Client: The target is a HotDog ACOT-type domain-containing protein from Lactobacillaceae.

Target sequence: MIQKTCQQTRTISERIIFDKDLNDKRTLFGGKTLSLLDENAGLASFKFVKGKIATAGYDHINFWNPITTDKYIKMESFVTGVYHRQIEVFTKIISRDIKTDQPEIAFTSFCTLIVLKSNNEIAIPEIIPETAEEKYLCQGFENRLKQRKTEYLRKNEFLGHLSLN

Starting minibinder: MRFKFDEDMTLKEIVFAMLEYLEELYGPDSEEIKELKAFLEEAAENGYSDDDLDDARLYGDHLINEYYAKNQ

Consultant: Every structure and binding effect discussed here is a computational prediction, not a measurement.

Client: The first round is F39Y/R57Y. F39, in the binder's second helix, packs against target I114, L116 and K117, while R57, in the third, rests on target Y152. Is this predicted to be a better binder?

Consultant: No, a poorer one. Y39 hydrogen-bonds to the target's V115 backbone but loses L116, and Y57 adds a hydrogen bond to the Y152 backbone. Binder L58 also loses target A56. The new bonds may not repay the lost packing, though neither substitution is isolated.

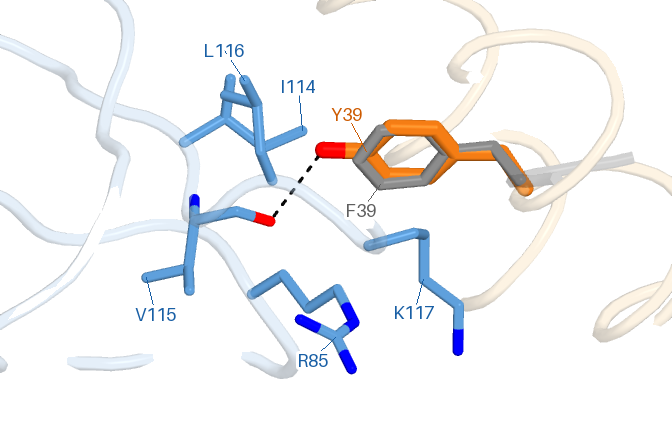
F39Y near target I114, V115, L116 and K117, with the old side chain gray, the new one orange and target residues blue. Dashes in these pictures mark polar contacts in a single prediction; the text follows the consensus of the predictions, so the two can differ.

Client: L11D/D50E changes positions in the first and third helices, neither in steady contact with the target. Up, down or flat?

Consultant: Predicted binding goes up, and this becomes the template. Both new acids form salt bridges with target K149. Surrounding that lysine with negative charge probably helps, but the credit belongs to the pair.

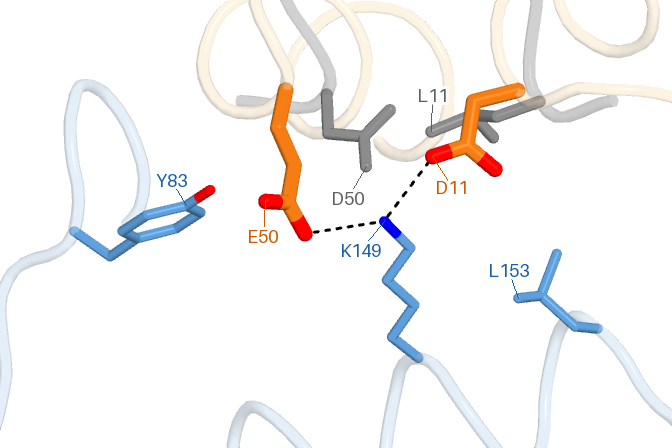
L11D/D50E with target Y83, K149 and L153.

Client: Should F5D/E50D go into affinity maturation? Binder loop residue F5 packs against target Y152 and L153 and hydrogen-bonds through its backbone to N156. E50 pairs with target K149.

Consultant: No; it seems to undermine predicted binding severely, and no reliable bound structure emerges. Plausibly, aspartate is a poor replacement for a ring on a hydrophobic patch, while the shorter acid at 50 struggles to reach the lysine.

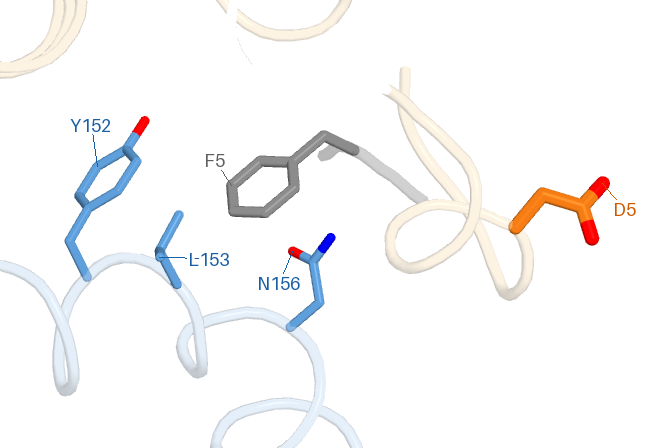
F5D laid onto the template's pose, beside target Y152, L153 and N156.

Client: Binder D55, in the third helix, hydrogen-bonds to target H84, Q86 and the R85 backbone, and contacts I114. What is the impact of D55E?

Consultant: Modelled binding strength decreases. Glutamate keeps the R85 backbone bond but loses those to H84 and Q86, and neighbouring binder D54 lets go of target Y83. The charge is unchanged, so this site appears to need aspartate's shorter reach.

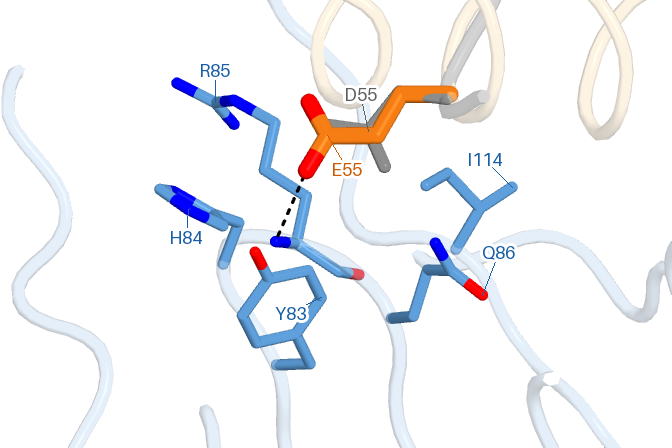
D55E among target Y83, H84, R85, Q86 and I114.

Client: D55K/R57Y replaces that same aspartate, plus the arginine lying on target Y152 near K149. Does it beat the template?

Consultant: No, it is predicted to be far poorer, with no dependable placement on the target. Lysine cannot accept the hydrogen bonds D55 did, and it brings positive charge toward target R85. That is a likely cause, although R57Y may contribute.

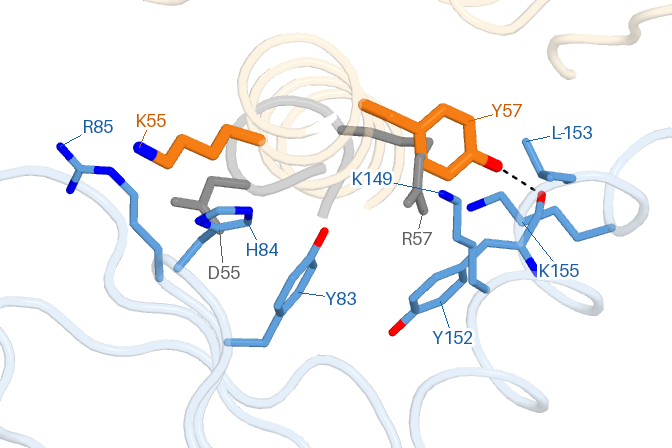
D55K/R57Y with target residues including H84, R85, K149 and Y152.

Client: D51V/Y59L alters two third-helix residues. D51 hydrogen-bonds to target Y83 and contacts H84; Y59 packs against target I114 and L116. Which way does binding move?

Consultant: It is flat in the prediction. V51 still sits against Y83, L59 only grazes its partners, and binder E42 gains a salt bridge with target R85. Apparently neither the acid nor the ring is indispensable, unless that bridge masks a loss.

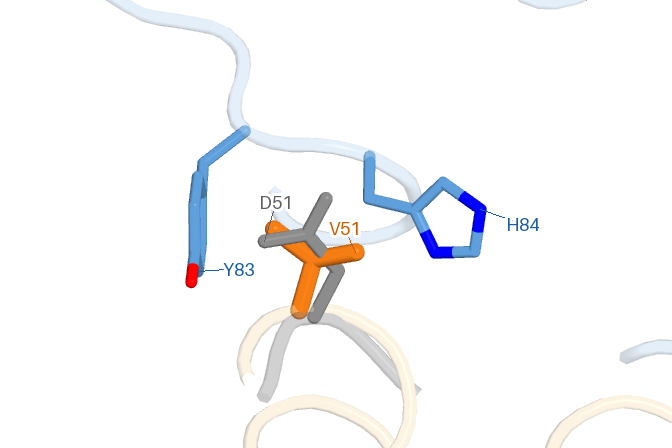
D51V beside target Y83 and H84.

Client: Is R57L worth including in maturation? The arginine contacts target Y152, with its positive charge close to that of K149.

Consultant: It is optional; predicted binding seems unaffected, so R57 stays. Leucine keeps the Y152 contact and removes the like charge, suggesting that the repulsion costs little and a nonpolar chain serves equally well.

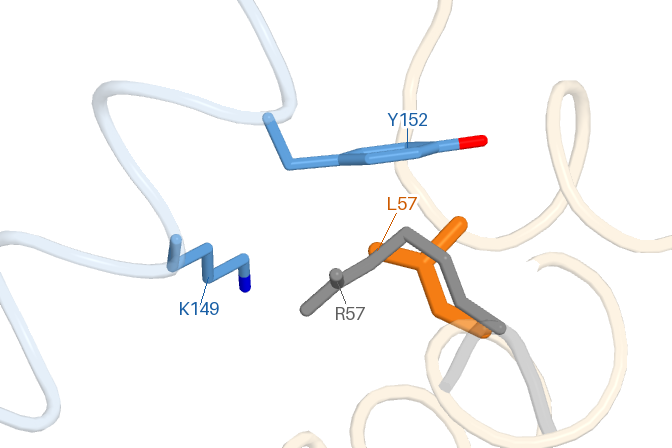
R57L with target K149 and Y152.

Client: What does F39E/E50K do to binding strength? F39 covers target I114, L116 and K117, and E50 bridges to target K149.

Consultant: Predicted strength drops sharply, and the binder has no convincing docked position. One substitution puts an acid against hydrophobic residues, and the other would turn attraction to K149 into repulsion. Either could be responsible.

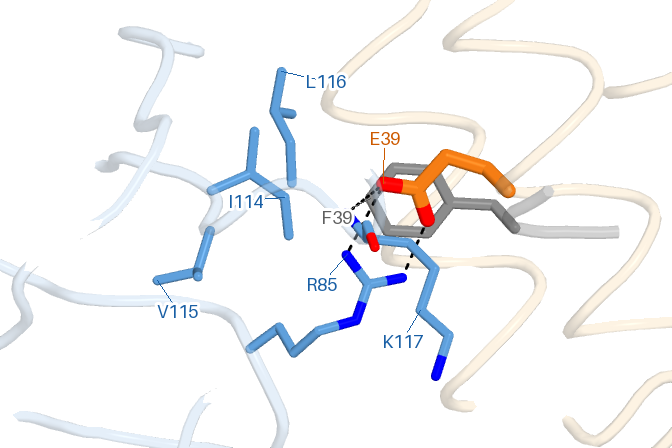
F39E near target R85, I114, L116 and K117.

Client: E50D/L58G shortens that K149 partner and removes a third-helix leucine that packs against target A56, Q86 and I114. Is this version better?

Consultant: No, it is modelled as poorer. D50 loses the salt bridge, G58 hardly meets A56 or I114, and binder Y59 loses I114. Glycine probably leaves a gap and loosens the helix, but its cost cannot be separated from that of the shorter acid.

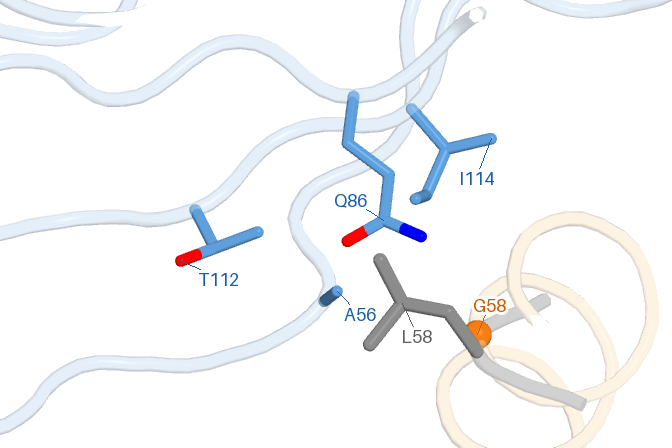
L58G with target A56, Q86, T112 and I114.

Client: And L58H alone, at that same spot against target A56, Q86 and I114: up, down or flat?

Consultant: Down, by prediction. Histidine keeps all three contacts and even hydrogen-bonds to Q86, but binder D54 loses its bonds to target Y83 and Q86. A flat, polar ring seems to fit this largely nonpolar spot less well than leucine.

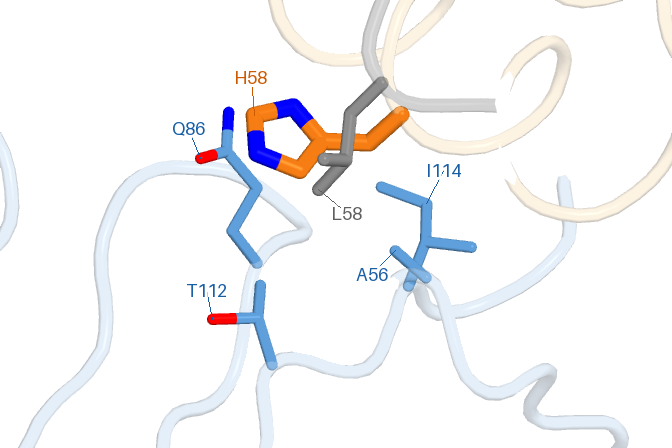
L58H among target A56, Q86, T112 and I114.

Client: Should M18L/D52T go into maturation? M18, in the first helix, only brushes target Y152, as D52, in the third, does target H84.

Consultant: Yes; it seems to boost predicted binding and becomes the template. Both positions remain marginal. Binder E42 gains a hydrogen bond to target H84, and binder D51 now bonds to target Y83 through its backbone, while other bonds are lost. These contacts don't clearly explain the gain.

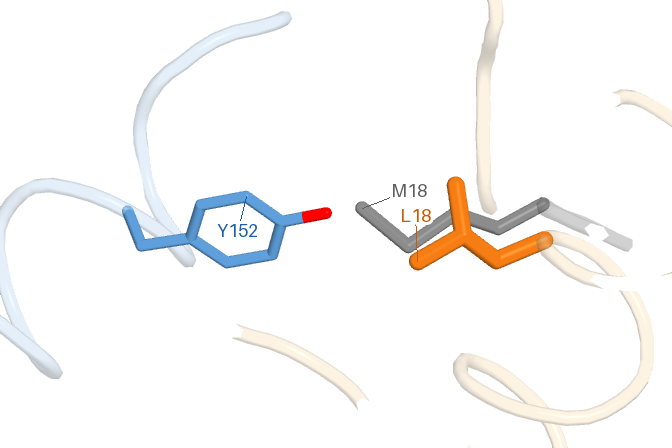
M18L beside target Y152.

Client: K4, in the binder's opening loop, has only a glancing contact with target N156. What effect does K4T have?

Consultant: Computed binding strength is essentially unaffected, and K4 stays. Threonine sits more closely against N156, but this peripheral contact probably contributes little.

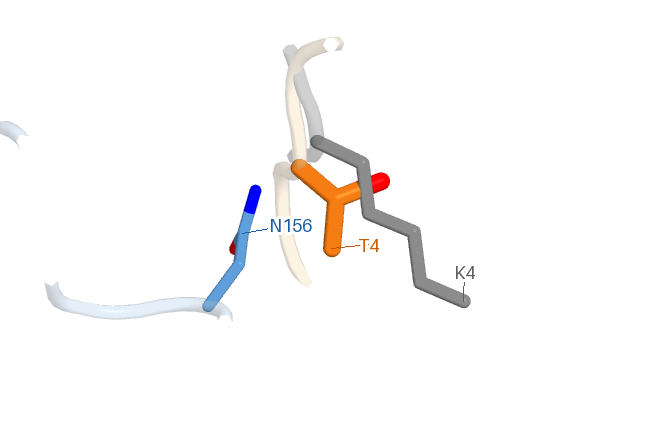
K4T next to target N156.

Client: Y59I replaces the tyrosine lying against target I114 and L116. Is it an improvement on the template?

Consultant: No, the prediction is much poorer. Isoleucine retains both contacts, but binder E35, in the second helix, loses target L116 and its hydrogen bonds to the K117 and S118 backbone. Leucine was tolerated here alongside D51V, so losing the ring is an incomplete explanation. Isoleucine's branching next to the backbone may strain the helix or shift its seating.

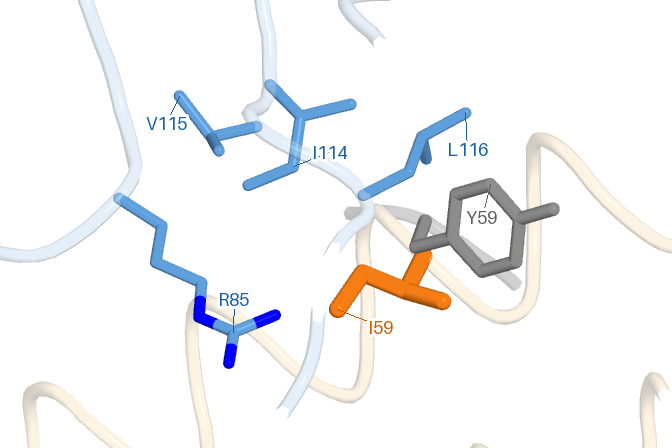
Y59I with target R85, I114, V115 and L116.

Client: K4H/L18V changes residues that just skim target N156 and Y152, respectively. Does binding rise, fall or stay flat?

Consultant: It stays flat in the model, and the template stands. H4 contacts N156, V18 remains marginal, and binder D54 regains a backbone hydrogen bond to target Q86. Both edge positions seem to allow some variety.

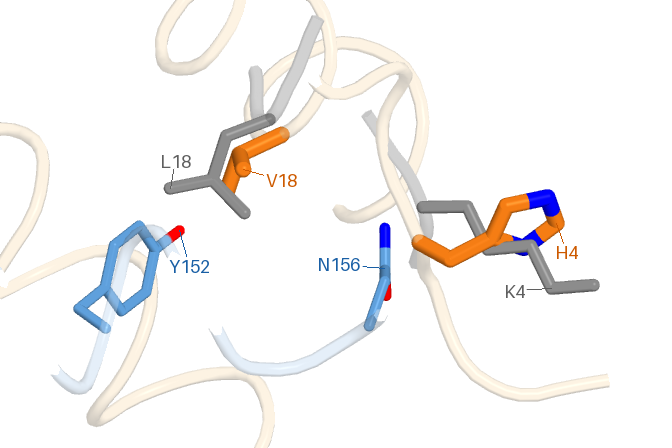
K4H/L18V with target Y152 and N156.

Client: Does D11E/L58M belong in maturation? D11 forms a salt bridge with target K149, and L58 sits against target A56, Q86 and I114.

Consultant: No; it seems to weaken predicted binding greatly. Methionine keeps leucine's contacts and adds target T112, but E11 loses the bridge, and binder F5 loses target L153. The longer acid may be misplaced, or flexible methionine may fit less snugly; this round cannot tell which.

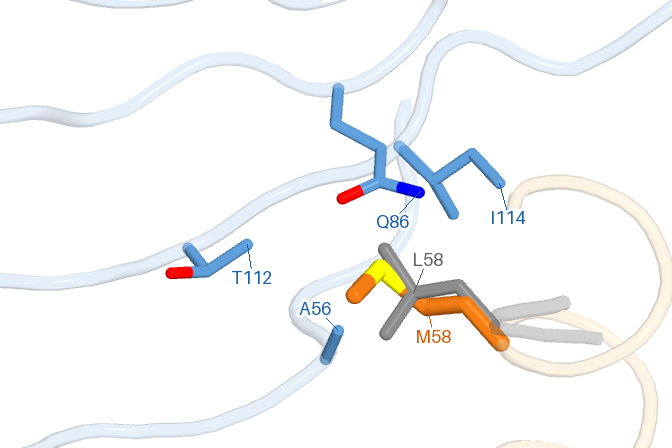
L58M among target A56, Q86, T112 and I114.

Client: H62, in the third helix, contacts target A54 and hydrogen-bonds to the T55 backbone. How does H62L affect binding strength?

Consultant: Predicted strength increases, making this the template. Leucine gives up the hydrogen bond but packs against both A54 and A56, and binder D54 recovers its backbone bond to target Q86. The target's two alanines offer a small nonpolar surface that likely suits an aliphatic side chain better than histidine.

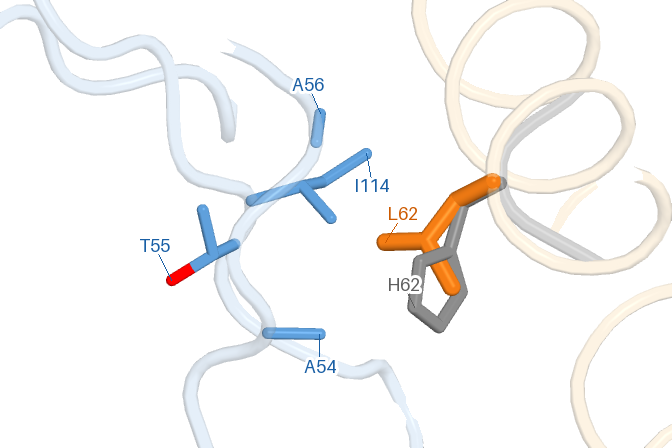
H62L with target A54, T55, A56 and I114.

Client: Is K4T/D51K a better binder? K4 now rests on target N156, while D51 contacts target Y83 and H84 and bonds to Y83 through its backbone.

Consultant: No, it is expected to be poorer. T4 keeps N156, and K51 keeps the packing but loses the hydrogen bond. K4T alone was neutral on an earlier template, which points toward D51K.

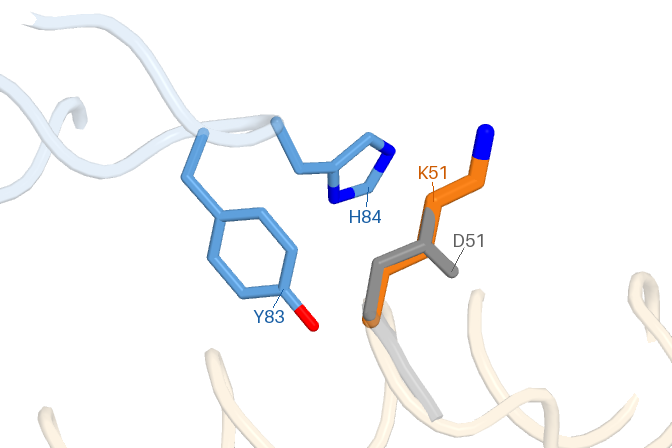
D51K, from K4T/D51K, beside target Y83 and H84.

Client: A17S/D51K changes that same aspartate along with a first-helix alanine that has no steady target contact. Up, down or flat?

Consultant: Predicted binding is down. S17 makes no steady contact either, and K51 again loses the Y83 bond. D51K is common to both declines, though never tried alone. Since valine was tolerated alongside Y59L, the trouble may be adding positive charge near target H84 and R85, more than removing the acid.

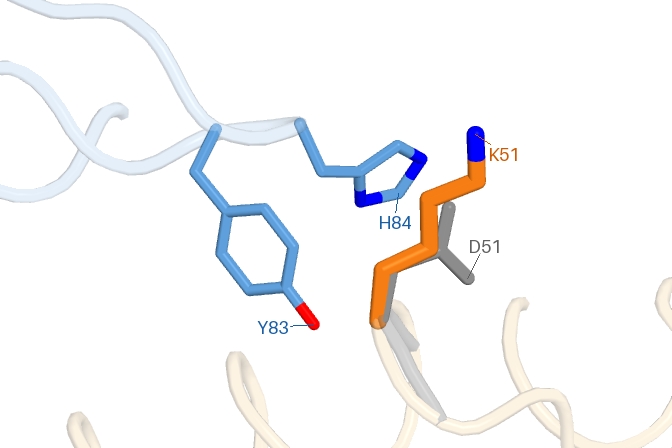
D51K, from A17S/D51K, against target Y83 and H84.

Client: Which design is best overall?

Consultant: The one carrying L11D/M18L/D50E/D52T/H62L. It is predicted to bind far better than the starting design, with a confidently modelled interface.

Final sequence: MRFKFDEDMTDKEIVFALLEYLEELYGPDSEEIKELKAFLEEAAENGYSEDTLDDARLYGDLLINEYYAKNQ

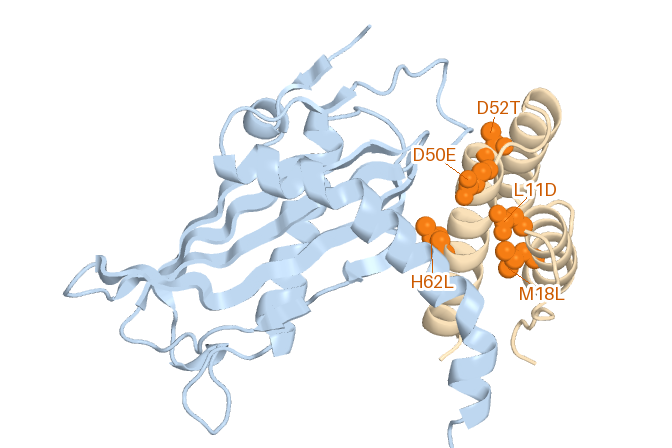
The final complex, with the target pale blue, the binder pale orange and side chains that differ from the start as orange spheres.

Client: What does this target want from a binder?

Consultant: The predictions favor nonpolar packing on the target's strands, bordered by acids of the right length. Binder leucines at 58 and 62 cover target A54, A56 and I114, while F39 and Y59 lie around target I114, L116 and K117. Binder F5 covers target Y152 and L153, and E35 holds the backbone of target K117 and S118.

They also favor aspartate at binder 55 for the target loop at H84 and R85 and the adjoining Q86, with D11 and E50 flanking target K149. Binder positions 4, 18 and 57 allow some latitude, though both variants containing R57Y fared worse.

The models disfavor lengthening D55, isoleucine at 59 and histidine at 58. From combined substitutions, and so less certainly, they argue against lysine at 50, 51 or 55, acids at 5 or 39, changing acid length at 11 or 50, and glycine or methionine at 58. Throughout, side-chain fit appears to matter more than an extra hydrogen bond.